Side-chain recognition of a DUF4174 domain by a minibinder

The target was a DUF4174 domain-containing protein from Lichenihabitans, and the binder was an 86-residue minibinder.

Target sequence: MTQTFLIAALTASTFVAAISPAGAAANPLAPYRWTHRVLLVSAPSADDPQLLEQKTMFRAMQKGAAERDLALVEAVGDGAKARALRAAAEVDGAGFRVLLIGKDGGTKMSSETPLGPDVLFPTIDAMPMRRDEAARQP

Starting binder sequence: MEKLLKELIKLIKKNKEFKYMIYDDAKYDVVIFVKRKKYEPPKPGEKSSDELFKELSEILKKYPEYDYEIEKIALGMILIFIKEKE

The site was largely helical, running from target P49 to G64, with a second patch around P117. It mixed nonpolar residues (L52, M57, A60, M61) with charged ones (E53, R59, K63), and the binder faced it with β-strands and adjoining loops. Binding was never measured; all structures and outcomes came from computational prediction. Every replacement was made in the binder, and each mutant was compared with the best design up to that point, called the working design.

Mutant 1. Y23V replaced a first-strand tyrosine that rested against target A60, M61 and P117. The variant was predicted to gain affinity and became the working design. Valine kept those partners, binder D29 gained a salt bridge to target K63, and binder Y39 stopped packing against target E53. The nonpolar patch apparently did not require tyrosine, although the source of the gain was unclear.

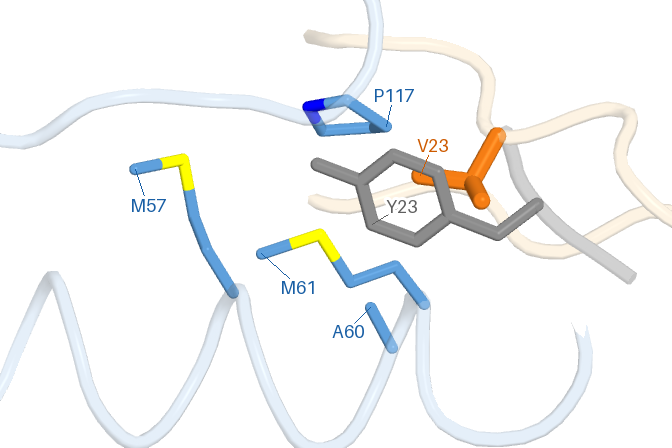
Y23V beside target M57, A60, M61 and P117, with the old side chain gray, the new one orange and target residues blue. Each close-up shows one of several predicted models, with close polar atoms joined by dashes; some don't hold up in repeat predictions, and the text doesn't count them.

Mutant 2. F33M+M77R changed neighboring strands, where F33 covered target E53, T56 and M57, and M77 covered L52, E53 and T56. Compared with the working design, the pair produced much looser predicted binding. No reliable pose emerged. Removing a ring and introducing a charge may each have disturbed this packed surface.

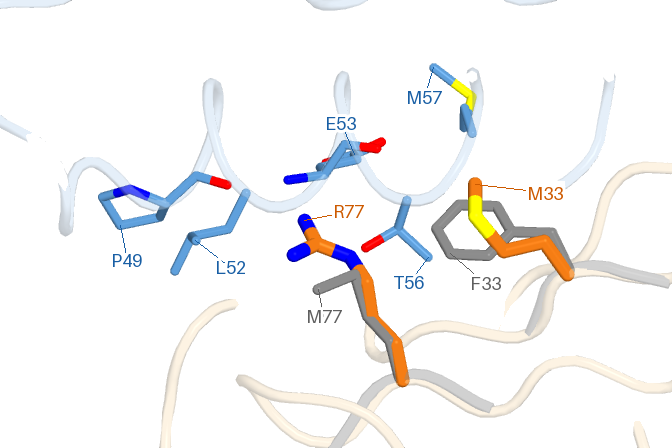
F33M+M77R laid onto the earlier design's pose, near target L52, E53, T56 and M57.

Mutant 3. V31I enlarged a second-strand residue that touched target A60. The prediction flagged a large possible loss of affinity. Isoleucine still touched A60, so the contacts did not explain the result.

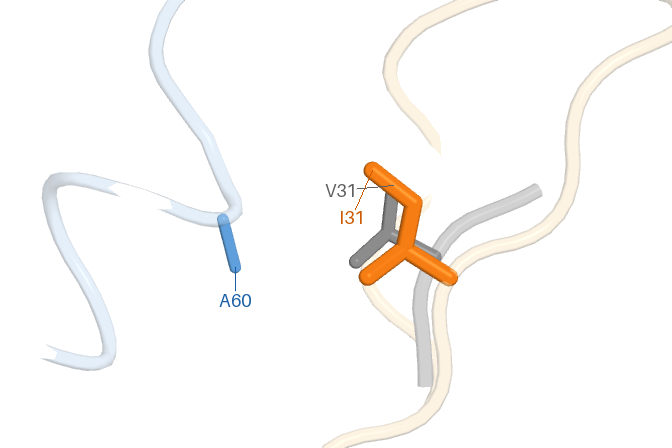
V31I beside target A60.

Mutant 4. F33M+K35R again replaced the ring over target E53, T56 and M57, along with the lysine salt-bridged to E53. Modelled binding deteriorated sharply, and the binder could not be placed with confidence. Arginine preserved the charge, which cast suspicion on F33M, although its different shape could also have mattered.

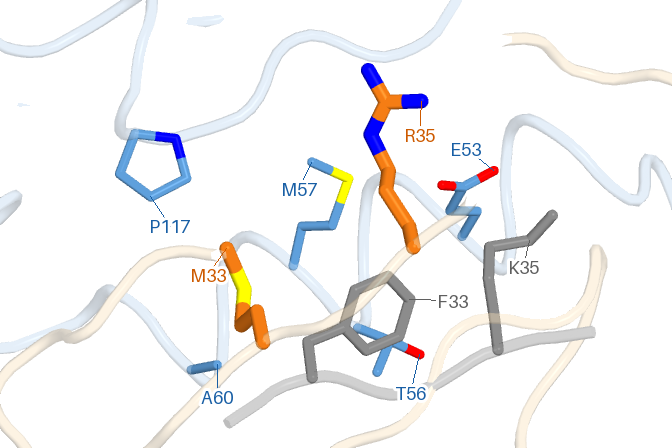
F33M+K35R near target E53, T56 and M57.

Mutant 5. V23W+M77F put aromatic rings where valine met target A60, M61 and P117 and methionine met L52, E53 and T56. Binding was predicted to improve, and both replacements entered the working design. Each kept its partners, and W23 added a hydrogen bond to the target A60 backbone. Binder L79 reached A60, while binder M21, V31 and I73 lost touch with target P117, A60 and T56, respectively. The broad rings may have covered the helix better, but neither could be credited alone.

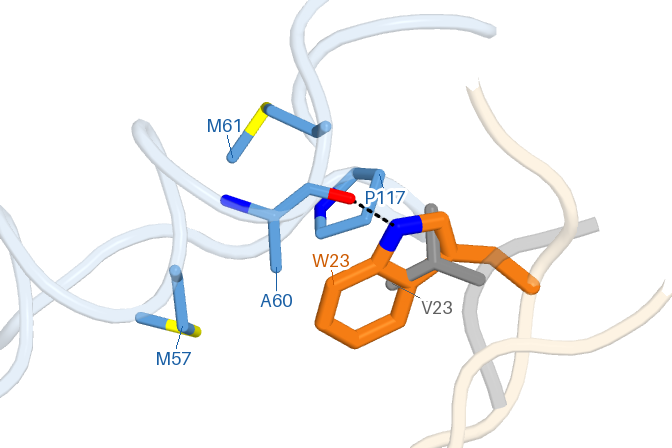
V23W beside target M57, A60, M61 and P117.

Mutant 6. F33M+E71R replaced the ring over target E53, T56 and M57 and reversed the charge of a third-strand glutamate paired with target R59. The variant was expected to lose much of its affinity. M33 retained T56 and M57 but not E53, R71 found no lasting partner, and binder I73 regained target T56. Thinner packing and repulsion between the arginines were both plausible causes.

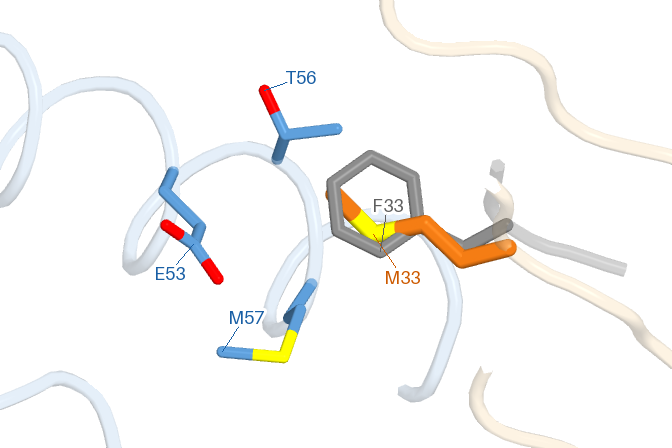
F33M beside target E53, T56 and M57.

Mutant 7. F33K changed only the ring lying across target E53, T56 and M57. Relative to the working design, it produced far looser computed binding, with no trustworthy pose. Although lysine could in principle pair with E53, the position seemed to need a broad nonpolar face.

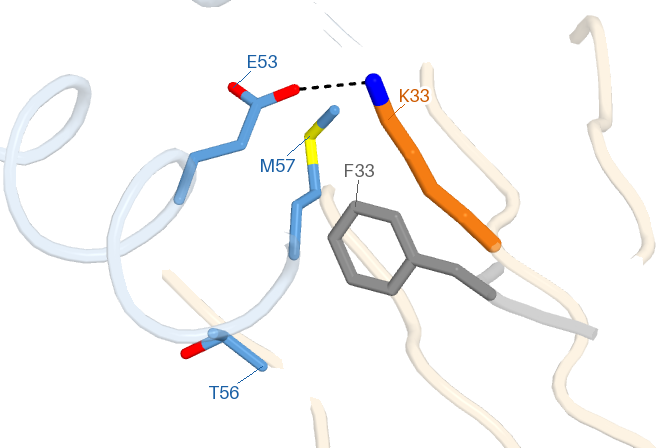
F33K near target E53, T56 and M57.

Mutant 8. F33L+L75E altered the same ring and a loop leucine that lay against target P49 and L52. The model signalled a possible steep fall in affinity and settled on no dependable pose. Leucine may have been a poor substitute for the flat ring, and glutamate was probably ill suited to nonpolar partners.

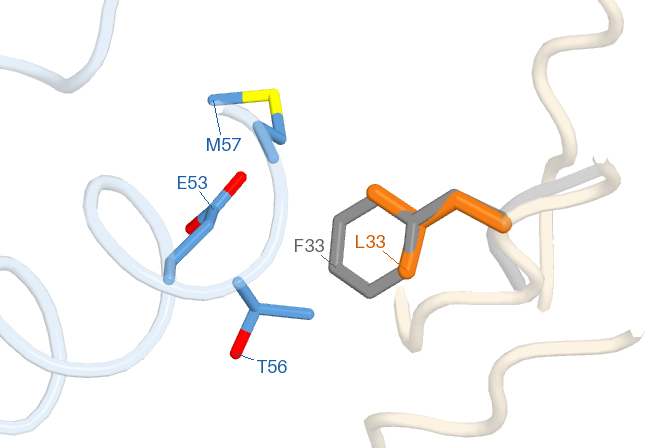
F33L near target E53, T56 and M57.

Mutant 9. M21K+D25V replaced a first-strand methionine touching target M57 and G116 and a loop aspartate hydrogen-bonded to the target Q62 backbone. Predicted binding held roughly steady, and the working design was retained. K21 only grazed M57, V25 had no persistent contact, and binder W23 lost its hydrogen bond. Binder V31, A74 and L79 picked up target A60, L52 and R59, respectively, which may have compensated.

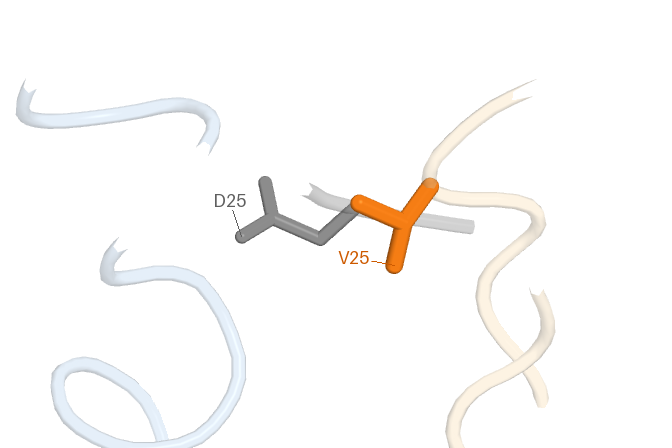
D25V, with the old binder laid onto the new pose and no target residue near enough to draw.

Mutant 10. W23Y+I73S replaced the tryptophan that covered target A60, M61 and P117 and a third-strand isoleucine that brushed T56 and R59. Binding was predicted to be greatly weakened. Y23 lost M61 and the backbone hydrogen bond, and S73 made no steady contact, although binder V31 and L79 gained target A60 and R59. The result echoed tyrosine's weaker showing in mutant 1, but serine might also have destabilized its strand.

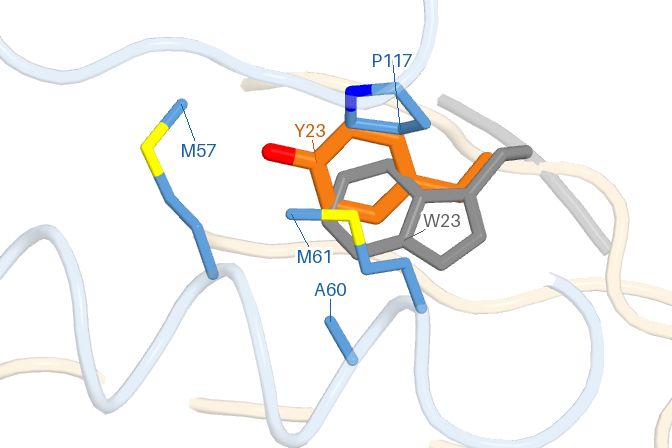
W23Y beside target M57, A60, M61 and P117.

Mutant 11. F33Q+L79V changed the ring over target E53, T56 and M57 and a fourth-strand leucine resting on T56 and A60. The variant was predicted to lose affinity heavily and gave no credible pose. A polar amide and a shorter side chain presumably left the helix poorly covered.

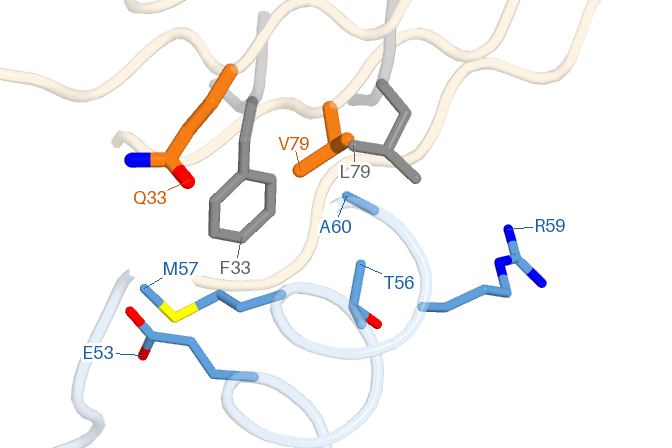
F33Q+L79V near target E53, T56, M57, R59 and A60.

Mutant 12. K35E+Y39S replaced the lysine salt-bridged to target E53 and a loop tyrosine that hydrogen-bonded to E53 while leaning on P49 and Q50. Against the working design, the pair gave much looser modelled binding and an uncertain pose. E53 would have faced a like charge, with serine probably too short to reach it.

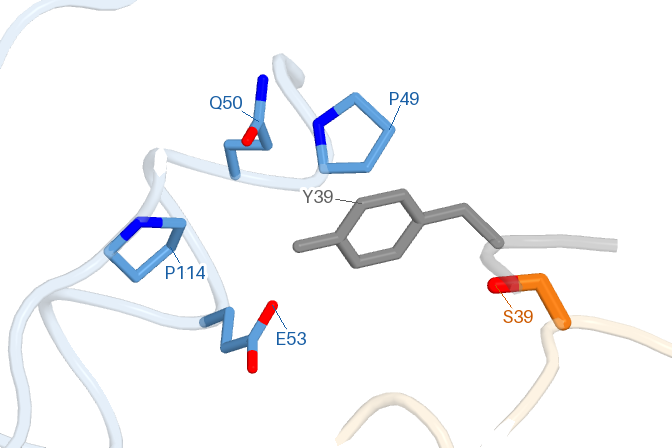
Y39S near target P49, Q50, E53 and P114.

Mutant 13. Y39R changed only the tyrosine touching target P49, Q50 and E53. The calculation warned of a large affinity loss. Arginine kept P49 but lost Q50 and formed no salt bridge to E53. Tyrosine's rigid ring and positioned hydroxyl apparently mattered more than a complementary charge.

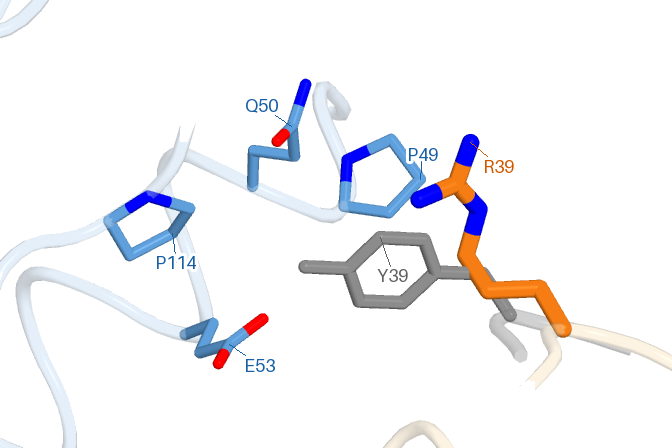
Y39R near target P49, Q50, E53 and P114.

Mutant 14. Y39M+L79V replaced that tyrosine and the leucine on target T56 and A60. Computed binding deteriorated severely. M39 held no target residue and V79 scarcely reached its partners, while binder I73 gained target L52. Weakened packing at either position could have been responsible.

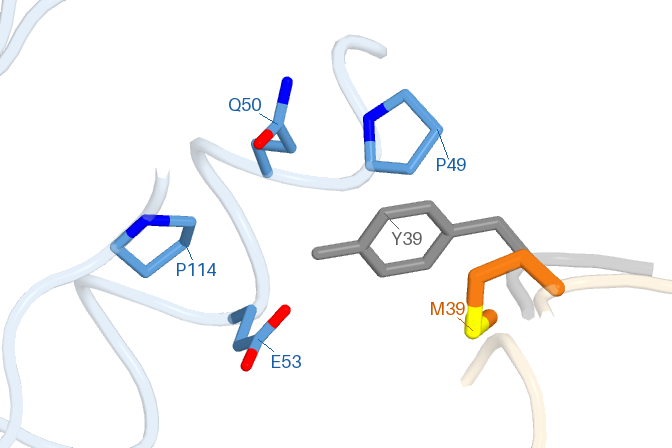
Y39M near target P49, Q50, E53 and P114.

Mutant 15. D25N+Y39F neutralized the aspartate bonded to the target Q62 backbone and removed the hydroxyl bonded to target E53. The prediction was for much weaker binding. N25 bonded instead to the target A60 backbone, binder W23 lost its bond there, and F39 retained only P49. Since mutant 9 had tolerated losing the D25 and W23 bonds, the missing hydroxyl was the likelier cause.

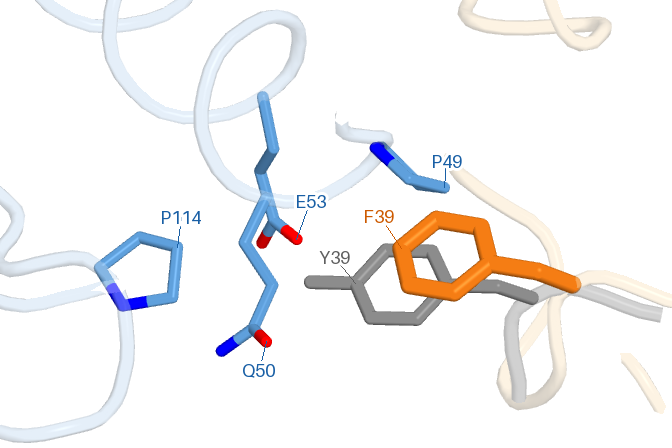
Y39F near target P49, Q50, E53 and P114.

Mutant 16. D25S+E71M removed the acids that engaged the target Q62 backbone and R59. The variant was expected to lose considerable affinity. Neither new residue made a lasting contact, and binder W23 again lost its hydrogen bond. Comparison with mutant 9 pointed toward the broken R59 salt bridge, without isolating it.

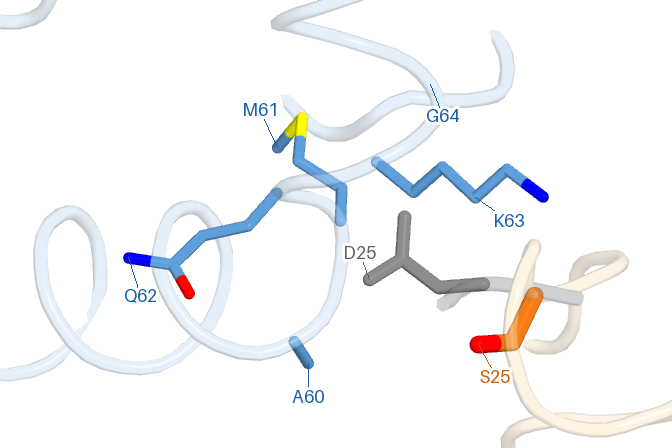
D25S near target A60, M61, Q62, K63 and G64.

Mutant 17. A26G+K27P altered a loop where alanine brushed target K63 and lysine had no regular partner. Compared with the working design, the pair produced tighter predicted binding and was carried forward. The contacts at these positions were unchanged and did not account for the gain. Glycine and proline often suit turns, and may have helped position the adjacent binder D25.

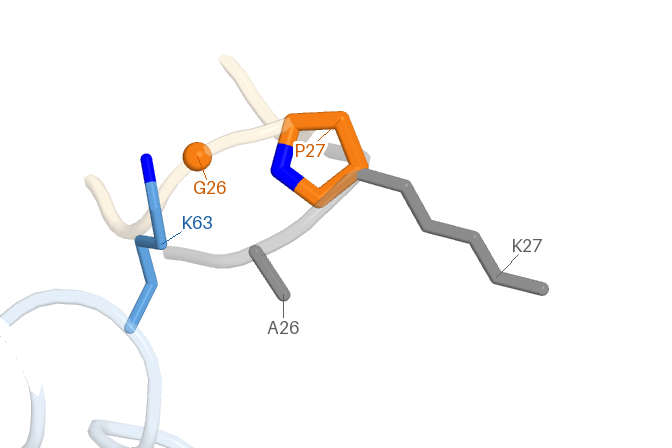
A26G+K27P beside target K63.

Mutant 18. E71L+F77A replaced the glutamate paired with target R59 and the ring covering target L52, E53 and T56. The model flagged a major possible loss of affinity and found no convincing pose. Leucine could not form the salt bridge, and alanine probably left a gap against the helix.

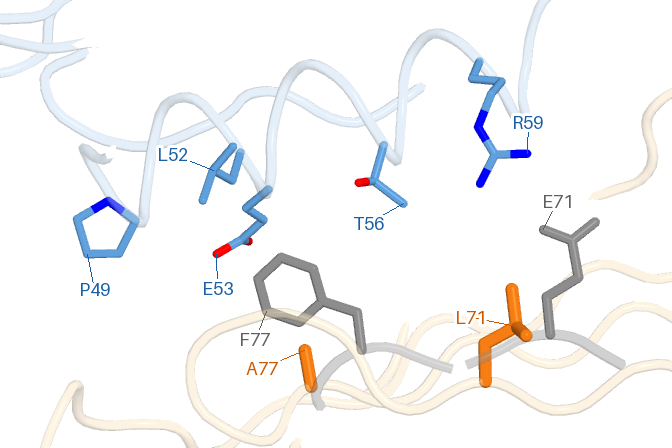
E71L+F77A near target L52, E53, T56 and R59.

Mutant 19. Y39H+L79I replaced the tyrosine on target P49, Q50 and E53 and the leucine on T56 and A60. Predicted binding declined sharply. H39 made no stable contact, and I79 only skimmed its partners. Histidine probably lacked tyrosine's reach, while isoleucine, like valine, branched too near the backbone to match leucine's fit.

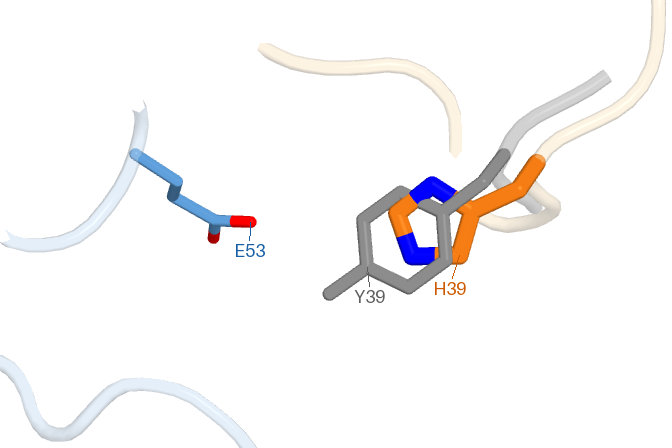
Y39H near target E53, with the old binder laid onto the new pose.

The best design overall was mutant 17, which differed from the start by Y23W+A26G+K27P+M77F. It was predicted to bind far better than the starting binder, with a confidently modelled interface.

Final binder sequence: MEKLLKELIKLIKKNKEFKYMIWDDGPYDVVIFVKRKKYEPPKPGEKSSDELFKELSEILKKYPEYDYEIEKIALGFILIFIKEKE

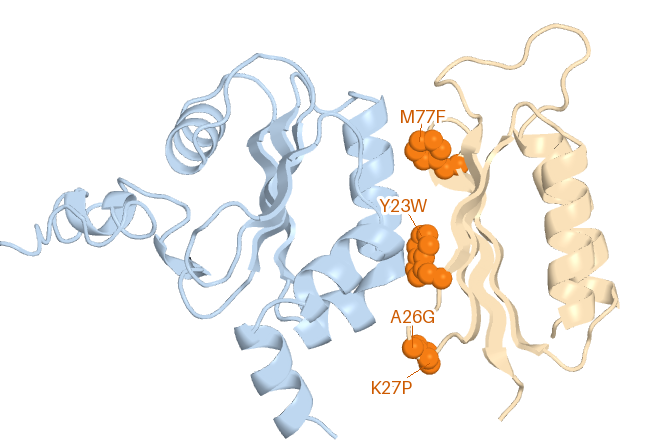
The final complex, with the target pale blue, the binder pale orange and side chains that differ from the start as orange spheres.

The predictions favored broad nonpolar coverage of the target helix: binder F33 over E53, T56 and M57, F77 over L52, E53 and T56, and W23 over M57, A60 and P117. Leucines at binder positions 75 and 79 extended this surface. Polar partners framed it, with binder K35 and Y39 engaging target E53 and binder E71 pairing with target R59. Beside the glycine-proline pair, binder D25 bonded to the target backbone from Q62 to G64, although an earlier design had tolerated its replacement together with M21.

The predictions disfavored every mutant that replaced F33 or Y39, and isoleucine at position 31. They also went against like charges facing target E53 or R59, charges at binder positions 75 and 77, and β-branched residues at 79, though these appeared only in paired replacements and were less certain lessons.